Mutating a minibinder against a bacterial MPN domain

The binder covered a surface of an MPN domain-containing protein from Gammaproteobacteria where a helix lies beside exposed strand edges and a short loop. The structures and binding outcomes described here are all predictions, with no experimental measurement behind them.

Target sequence: MTQIISIPRTLANRLLTLAQLTPDTEVCGLISNNTEDKYQVYPVNNIANNAHSIFEMDPQQQINAFKLIREKQQTLFAIYHSHPDSDATPSAKDLHDAAYKDTLNIIISLSTEGVLDMRAYFYQQDKIEAVDLIIE

Starting binder, 72 residues: QPEIRFALILARKGGRSHIRAFAIPPDAAEDLEDLDPNDPEASERRLKRLLKKRPGNKTYQRAYEAFLESQQ

Here is the predicted structure of the unmutated complex.
Amino acid sequence: MTQIISIPRTLANRLLTLAQLTPDTEVCGLISNNTEDKYQVYPVNNIANNAHSIFEMDPQQQINAFKLIREKQQTLFAIYHSHPDSDATPSAKDLHDAAYKDTLNIIISLSTEGVLDMRAYFYQQDKIEAVDLIIE
Amino acid sequence: QPEIRFALILARKGGRSHIRAFAIPPDAAEDLEDLDPNDPEASERRLKRLLKKRPGNKTYQRAYEAFLESQQ
């Protein structure tokens, strides 16, 4: 069973902008929404020592983002991060270090000069499911 | 806050839909932001018309090349 995830152009543009403005490190953060398709992006600092190839979200900023999500009566929609030099597929380390199972993950690759690729995956306990990502 | 404009193309290589994007300069934004990423046949027709109108435009050339690659 394949999921189809539709996101608005404004959300896609926001994520692409965040990745493009910081092309040498993995950017990361949280995305929340509500039942009325209102989305909010919460960028968080990548505190990994090797931030070019790995991401680790700042724990305090992550906690603060969840507090804001609850205050806005929204829920977590996805985690996002970028790949400066690799394609938009999860690495073994991305999978090993994933903090949130049963969560949509959006990966943005900048590995092809002048082109960004955005893909989505649903992380499950024992597998990853690539999902169809489309624009509303 | 700075906002980069992107042309968005739906790619379906490998049986999964994903988004391919490229930044567009302001002078091409009106023409390329109107592409329907969910309709690849309409997107291709639009890109071909833009290239026929301005065959030397490097932004339109790059957009069409990115589109063709996304359909492989």
């Amino acid at each position: 069973m394949t999921q189809i995830i539709s996101i608005p152009r404004t959300l896609a543009n926001r994520l692409l902008t965040l990745a493009q403005l910081t092309p040498d490190t993995e950017v990361c953060g949280l995305i929340s929404n509500n039942t009325e398709d209102k989305y909010q992006v919460y960028p968080v600092n990548n505190i990994a020592n090797n931030a070019h190839s790995i991401f680790e979200m700042d724990p305090q900023q992550q906690i603060n983002a969840f507090k804001l999500i609850r205050e806005k009566q929204q829920t977590l929609f996805a985690i996002y991060h970028s790949h400066p030099d690799s394609d938009a597929t999860p690495s073994a380390k991305d999978l090993h270090d994933a903090a949130y199972k049963d969560t949509l993950n959006i990966i943005i690759s900048l590995s092809t000069e002048g082109v960004l690729d955005m893909r989505a995956y649903f992380y499950q306990q024992d597998k990853i499911e690539a999902v169809d990502l489309i624009i509303e | 806050q700075p906002e980069i404009r992107f042309a968005l193309i739906l790619a379906r290589k490998g049986g999964r839909s994903h988004i391919r994007a490229f930044a567009i300069p302001p002078d091409a934004a009106e023409d390329l932001e109107d592409l329907d990423p969910n309709d690849p046949e309409a997107s291709e027709r639009r890109l071909k018309r833009l290239l026929k109108k301005r065959p030397g435009n490097k932004t339109y050339q790059r957009a069409y090349e990115a589109f063709l690659e996304s359909q492989q």

In the starting model, binder I4, F6 and L8 lay along the target helix from R9 to L21. The binder's second strand paired backbone to backbone with the target: its S17, I19 and A21 bonded to target L133, M118 and L116, respectively. All mutations below were in the binder, and the starting sequence was the first working design.

Variant 1 was F6W+R12A+P37D. In the first strand, F6 rested on target L16, T17 and Q20, while R12 had no lasting contact; loop residue P37 touched target I135. If tested, this variant should come out about level with the working design, which was retained. W6 added target N13 and L116 and a hydrogen bond to T17, and D37 formed a salt bridge with target R9. A larger aromatic ring apparently fitted, though the extra contacts brought no net gain.

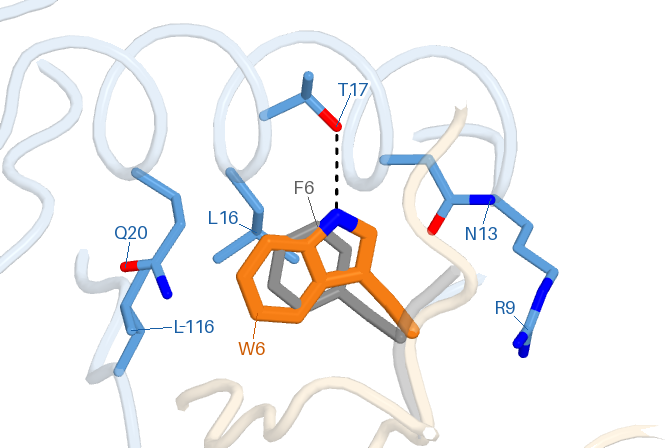
F6W, with the old side chain gray, the new one orange, and target residues including L16, T17 and Q20 blue. In every panel, a dashed line is a polar contact in that particular model; the text counts only contacts that most of the models share.

Variant 2 was L8Q+R16L+I19Q, all in strands. L8 touched target R9 and I135, R16 bonded to target T2 and A130, and I19 sat against target M118, L133 and I135. When these mutations were introduced, the predicted complex was far weaker. No reliable placement emerged, plausibly because polar glutamines suited that hydrophobic patch poorly.

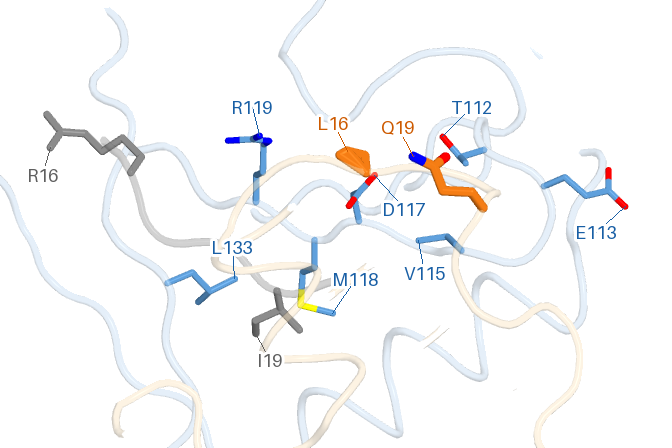
I19Q and R16L laid onto the earlier design's pose, with target D117, M118, R119 and L133.

Variant 3 was L35E, at a loop position with no persistent target contact. Scored against the working design, its predicted binding was judged better, and it became the working design. The E35 backbone bonded to target R9, while binder H18 gained a hydrogen bond to target D117 and binder T59 reached target G114. An acidic residue near the arginine may have helped settle the loop, although no salt bridge appeared.

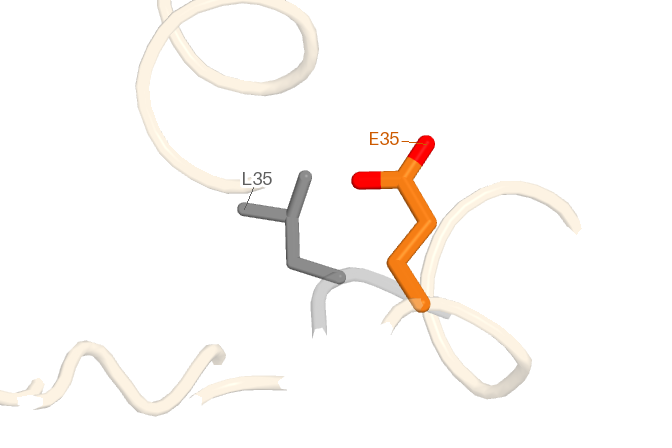
L35E in its binder loop, with no target residue near enough to be drawn.

Variant 4 was F6S+H18K+P37D. F6 lay on the target helix and L116, second-strand H18 bonded to target D117 and R119, and P37 touched target R9 and I135. Introducing these mutations was predicted to lower binding sharply. The binder's position became uncertain. Since P37D had been tolerated in variant 1, the likelier causes were the missing aromatic ring and a lysine beside positively charged target R119.

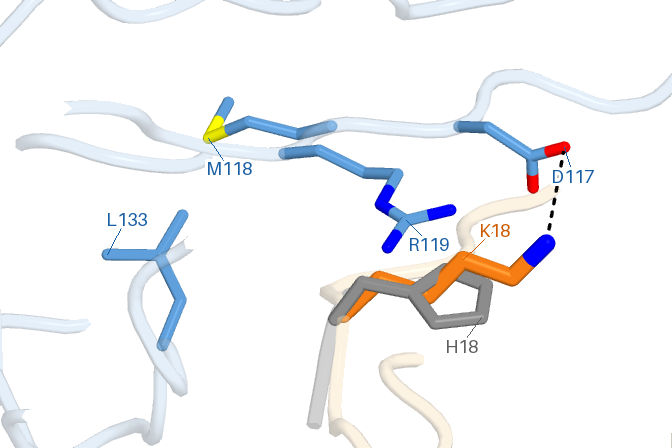
H18K with target D117, M118, R119 and L133.

Variant 5 was E3Y+H18E+A23Q. E3, in the N-terminal loop, bonded to target N13 and touched T17; H18 bridged target D117 and R119; A23 grazed target Q20 and G114. In a test, this variant would be expected to fall far behind the working design. Y3 held no contact, Q23 bonded to target Q20, and E18 formed a salt bridge with target R119 but sat near D117. Repulsion from that aspartate and the lost E3 bond may have outweighed the gains.

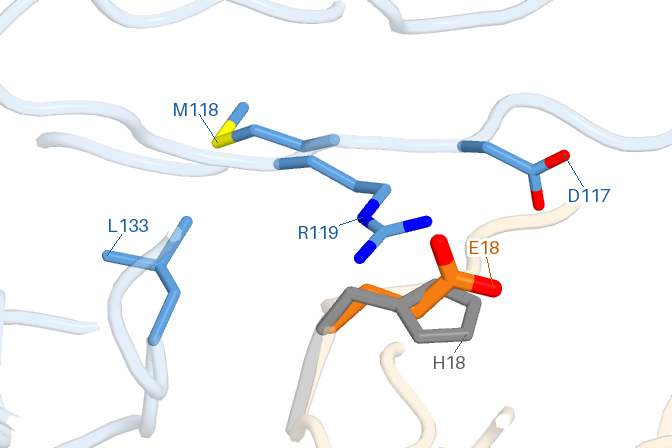
H18E alongside target D117 and R119.

Variant 6 was F6D+H18F+R62I. F6 covered target L16 and its neighbors, H18 bonded to target D117 and R119, and R62, in the third helix, bonded to the backbone of target E113. With these changes, the modelled complex was much weaker. D6 made only a hydrogen bond to target Q20, F18 kept the histidine's neighbors without its bonds, and I62 merely skimmed the target loop. A charge probably could not replace the ring's packing at position 6, though any of these losses could have contributed.

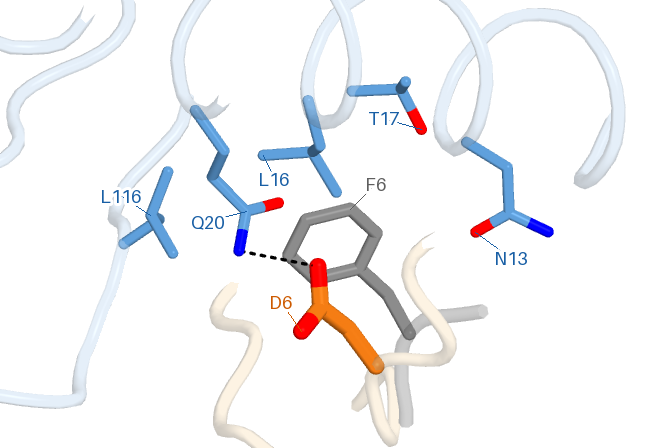
F6D with target L16, T17, Q20 and L116.

Variant 7 was E3K+K13T+A63M. E3 engaged target N13 and T17, whereas K13 and A63 only brushed target R119 and V115, respectively. Its computed binding was judged worse than the working design's. K3 lost contact, the backbone bonds from binder I4 and F6 to the target helix disappeared, and T13 and M63 stayed peripheral. Reversing the charge near target R14 may have loosened the binder's N-terminus.

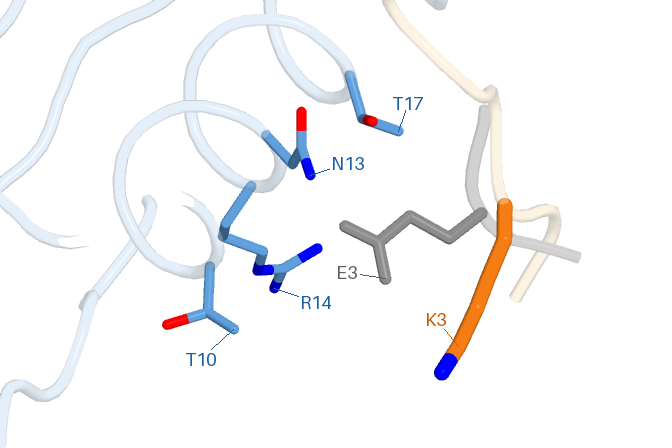
E3K with target T10, N13, R14 and T17.

Variant 8 was E3P+F6L+L10G. E3 and F6 held the target helix around N13 and T17, and first-strand L10 leaned on target I134. These mutations were expected to lower binding greatly. The model gave no dependable arrangement to inspect, but each change removed either a hydrogen-bonding group or hydrophobic surface, which could account for the loss.

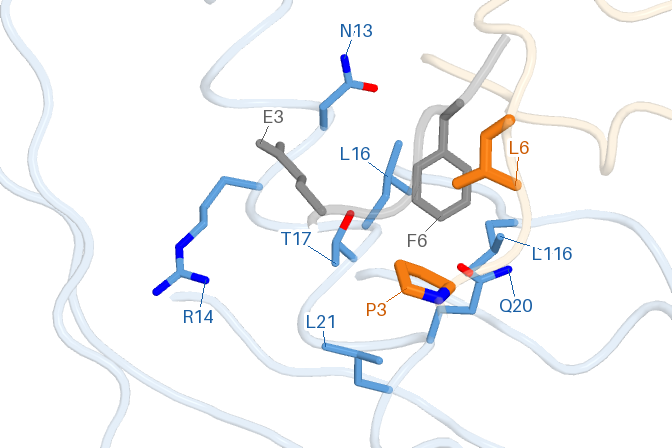
F6L and E3P with target N13, L16, T17 and Q20.

Variant 9 was I4M+A66W. Loop residue I4 lay against target T17, Q20 and L21, and A66, in the third helix, just reached target V115. If tested, the pair should come out behind the working design. M4 kept the same partners, W66 only grazed target T112, and binder F6 lost target L116. These small changes did not clearly explain the result.

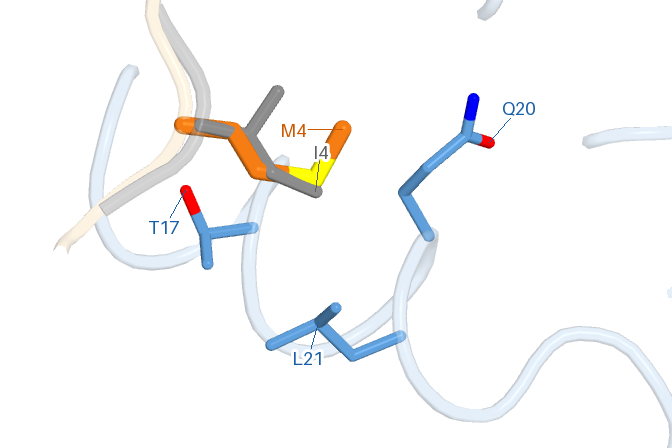
I4M with target T17, Q20 and L21.

Variant 10 was P2E+A66I. P2 had no regular target contact, and A66 sat at the edge of target V115. With both introduced, the predicted complex was tighter, and they joined L35E in the working design. I66 packed against target V115, as did binder R20, which also bonded to its backbone. E2 only brushed the target helix, and binder H18 lost its bond to target D117. Isoleucine's fit against the valine seemed the likelier benefit, but neither mutation was tried alone.

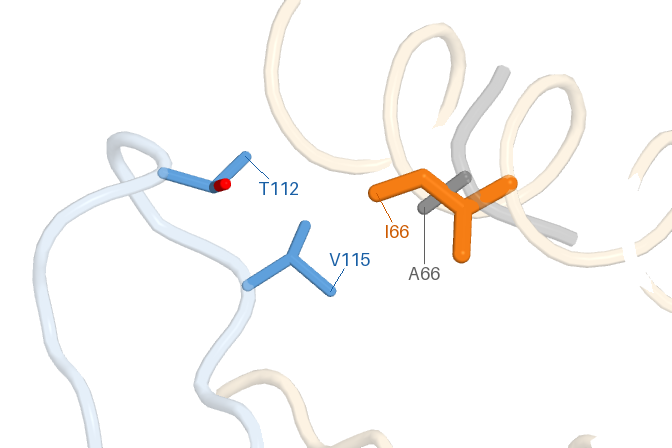
A66I with target T112 and V115.

Variant 11 was I4N+F6T+L10W. I4 touched target Q20 and L21, F6 spanned the target helix and L116, and L10 met target I134. Against the working design, its predicted binding was judged far worse. The binder could not be placed with confidence. Polar residues at positions 4 and 6 probably gave up packing on the helix, while the tryptophan's role remained unclear.

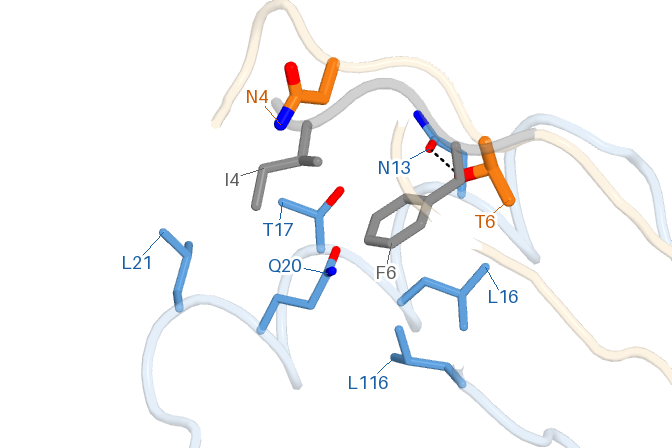
F6T and I4N with target L16, T17, Q20 and L21.

Variant 12 was I4P+L8Y+R20M. The I4 backbone bonded to target N13 and T17, and L8 touched target R9 and I135. Second-strand R20 formed a salt bridge with target D117 and bonded to the target backbone at V115 and L116. Introducing the set lowered computed binding steeply. P4 and M20 kept some packing but none of those polar bonds, and Y8 shifted toward target A12, N13 and L16. Proline's missing amide hydrogen and methionine's lack of charge were plausible causes.

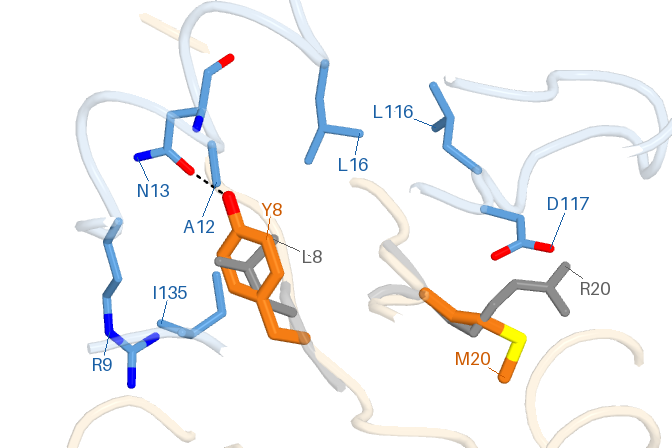
L8Y and R20M with target A12, N13, L16, D117 and I135.

Variant 13 was A21L. A21 touched target L16 and paired with the backbone of target L116. If tested, it should come out far behind the working design. No convincing bound arrangement was found. As the only mutation, leucine accounted for the drop, probably because it was too bulky to fit while the strands stayed paired.

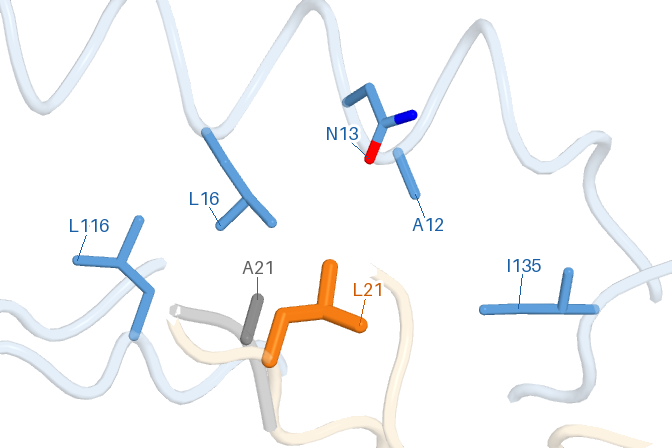
A21L with target A12, L16 and L116.

Variant 14 was I9F+R16V+A28D. R16 contacted target T2, A130 and V131; first-strand I9 and first-helix A28 had no stable target partners. With these mutations, the modelled complex was tighter, and all were carried into the working design. V16 rested on target A130 and D132, binder I19 gained target I7, and F9 and D28 stayed out of contact. Valine's preference for strands may have steadied the pairing, although the other mutations could have acted through the binder's fold.

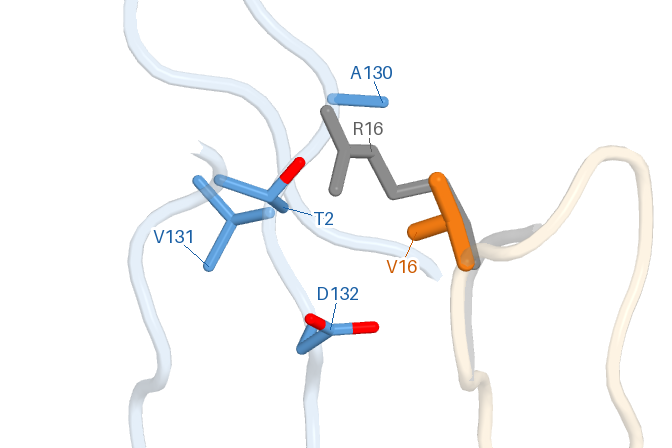
R16V with target T2, A130, V131 and D132.

Variant 15 was Q1F+E33S, at the N-terminus and in the first helix, where neither residue held the target. Its predicted binding was judged about equivalent, so the working design stood. Neither replacement made a lasting contact, which probably explained the lack of effect.

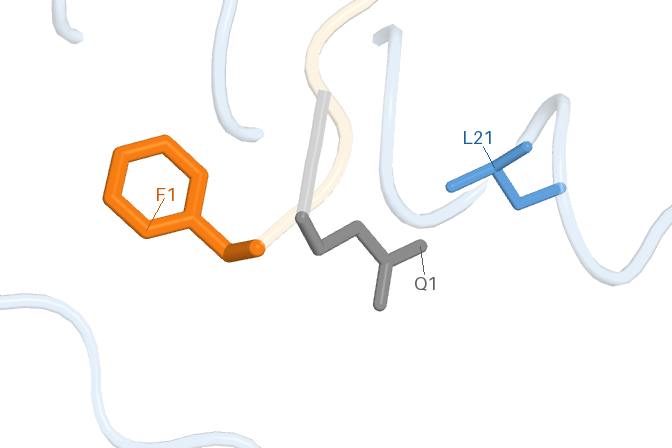
Q1F with target L21.

Variant 16 was L10M+F22Y. L10 touched target I134, and second-strand F22 touched target V115. Introducing the pair was predicted to leave binding roughly intact, and it was not adopted. M10 still met target I134, suggesting that methionine could stand in for leucine. Y22 only grazed target G114, and binder I19 and N38 lost some packing at no evident cost.

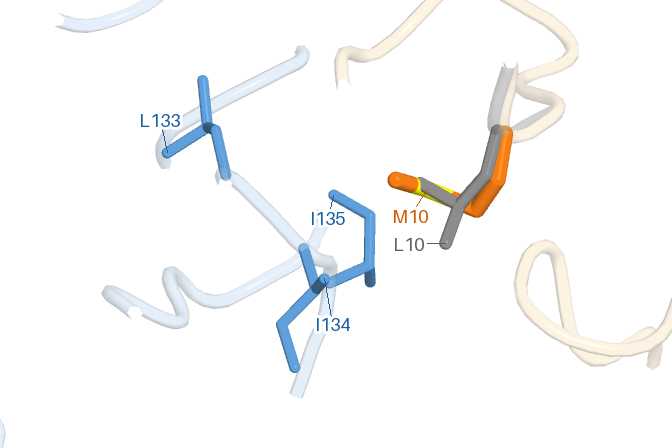
L10M with target L133, I134 and I135.

The best design overall was variant 14, carrying P2E+I9F+R16V+A28D+L35E+A66I. It was predicted to bind far better than the start, with a confidently modelled interface.

Final sequence: QEEIRFALFLARKGGVSHIRAFAIPPDDAEDLEDEDPNDPEASERRLKRLLKKRPGNKTYQRAYEIFLESQQ

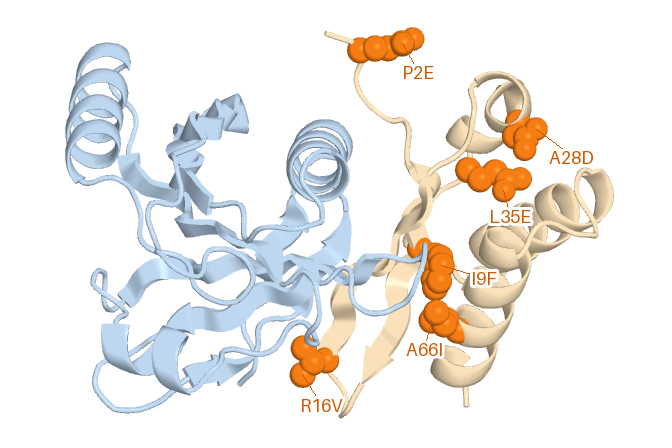
The final complex, with the target pale blue, the binder pale orange, and side chains that differ from the start as orange spheres.

Against this target, the predictions favored a binder strand paired through S17, I19 and A21, with a hydrophobic side chain at 19 and a small one at 21. H18 and R20 suited the charged target pair R119 and D117. Along the target helix, the favored binder had acidic E3, branched hydrophobic I4, an aromatic ring at 6 and leucine at 8, while leucine or methionine at 10 covered target I134. Predicted gains came at the margins, from E35 near target R9 and from combinations containing I66 against target V115 or V16 against target A130.

The predictions disfavored bulk at binder position 21 most directly. They also disfavored variants that removed the ring at 6, put polar residues at 4, 8 or 19, or replaced E3, H18 or R20, although those lessons rested on mutations made in combination.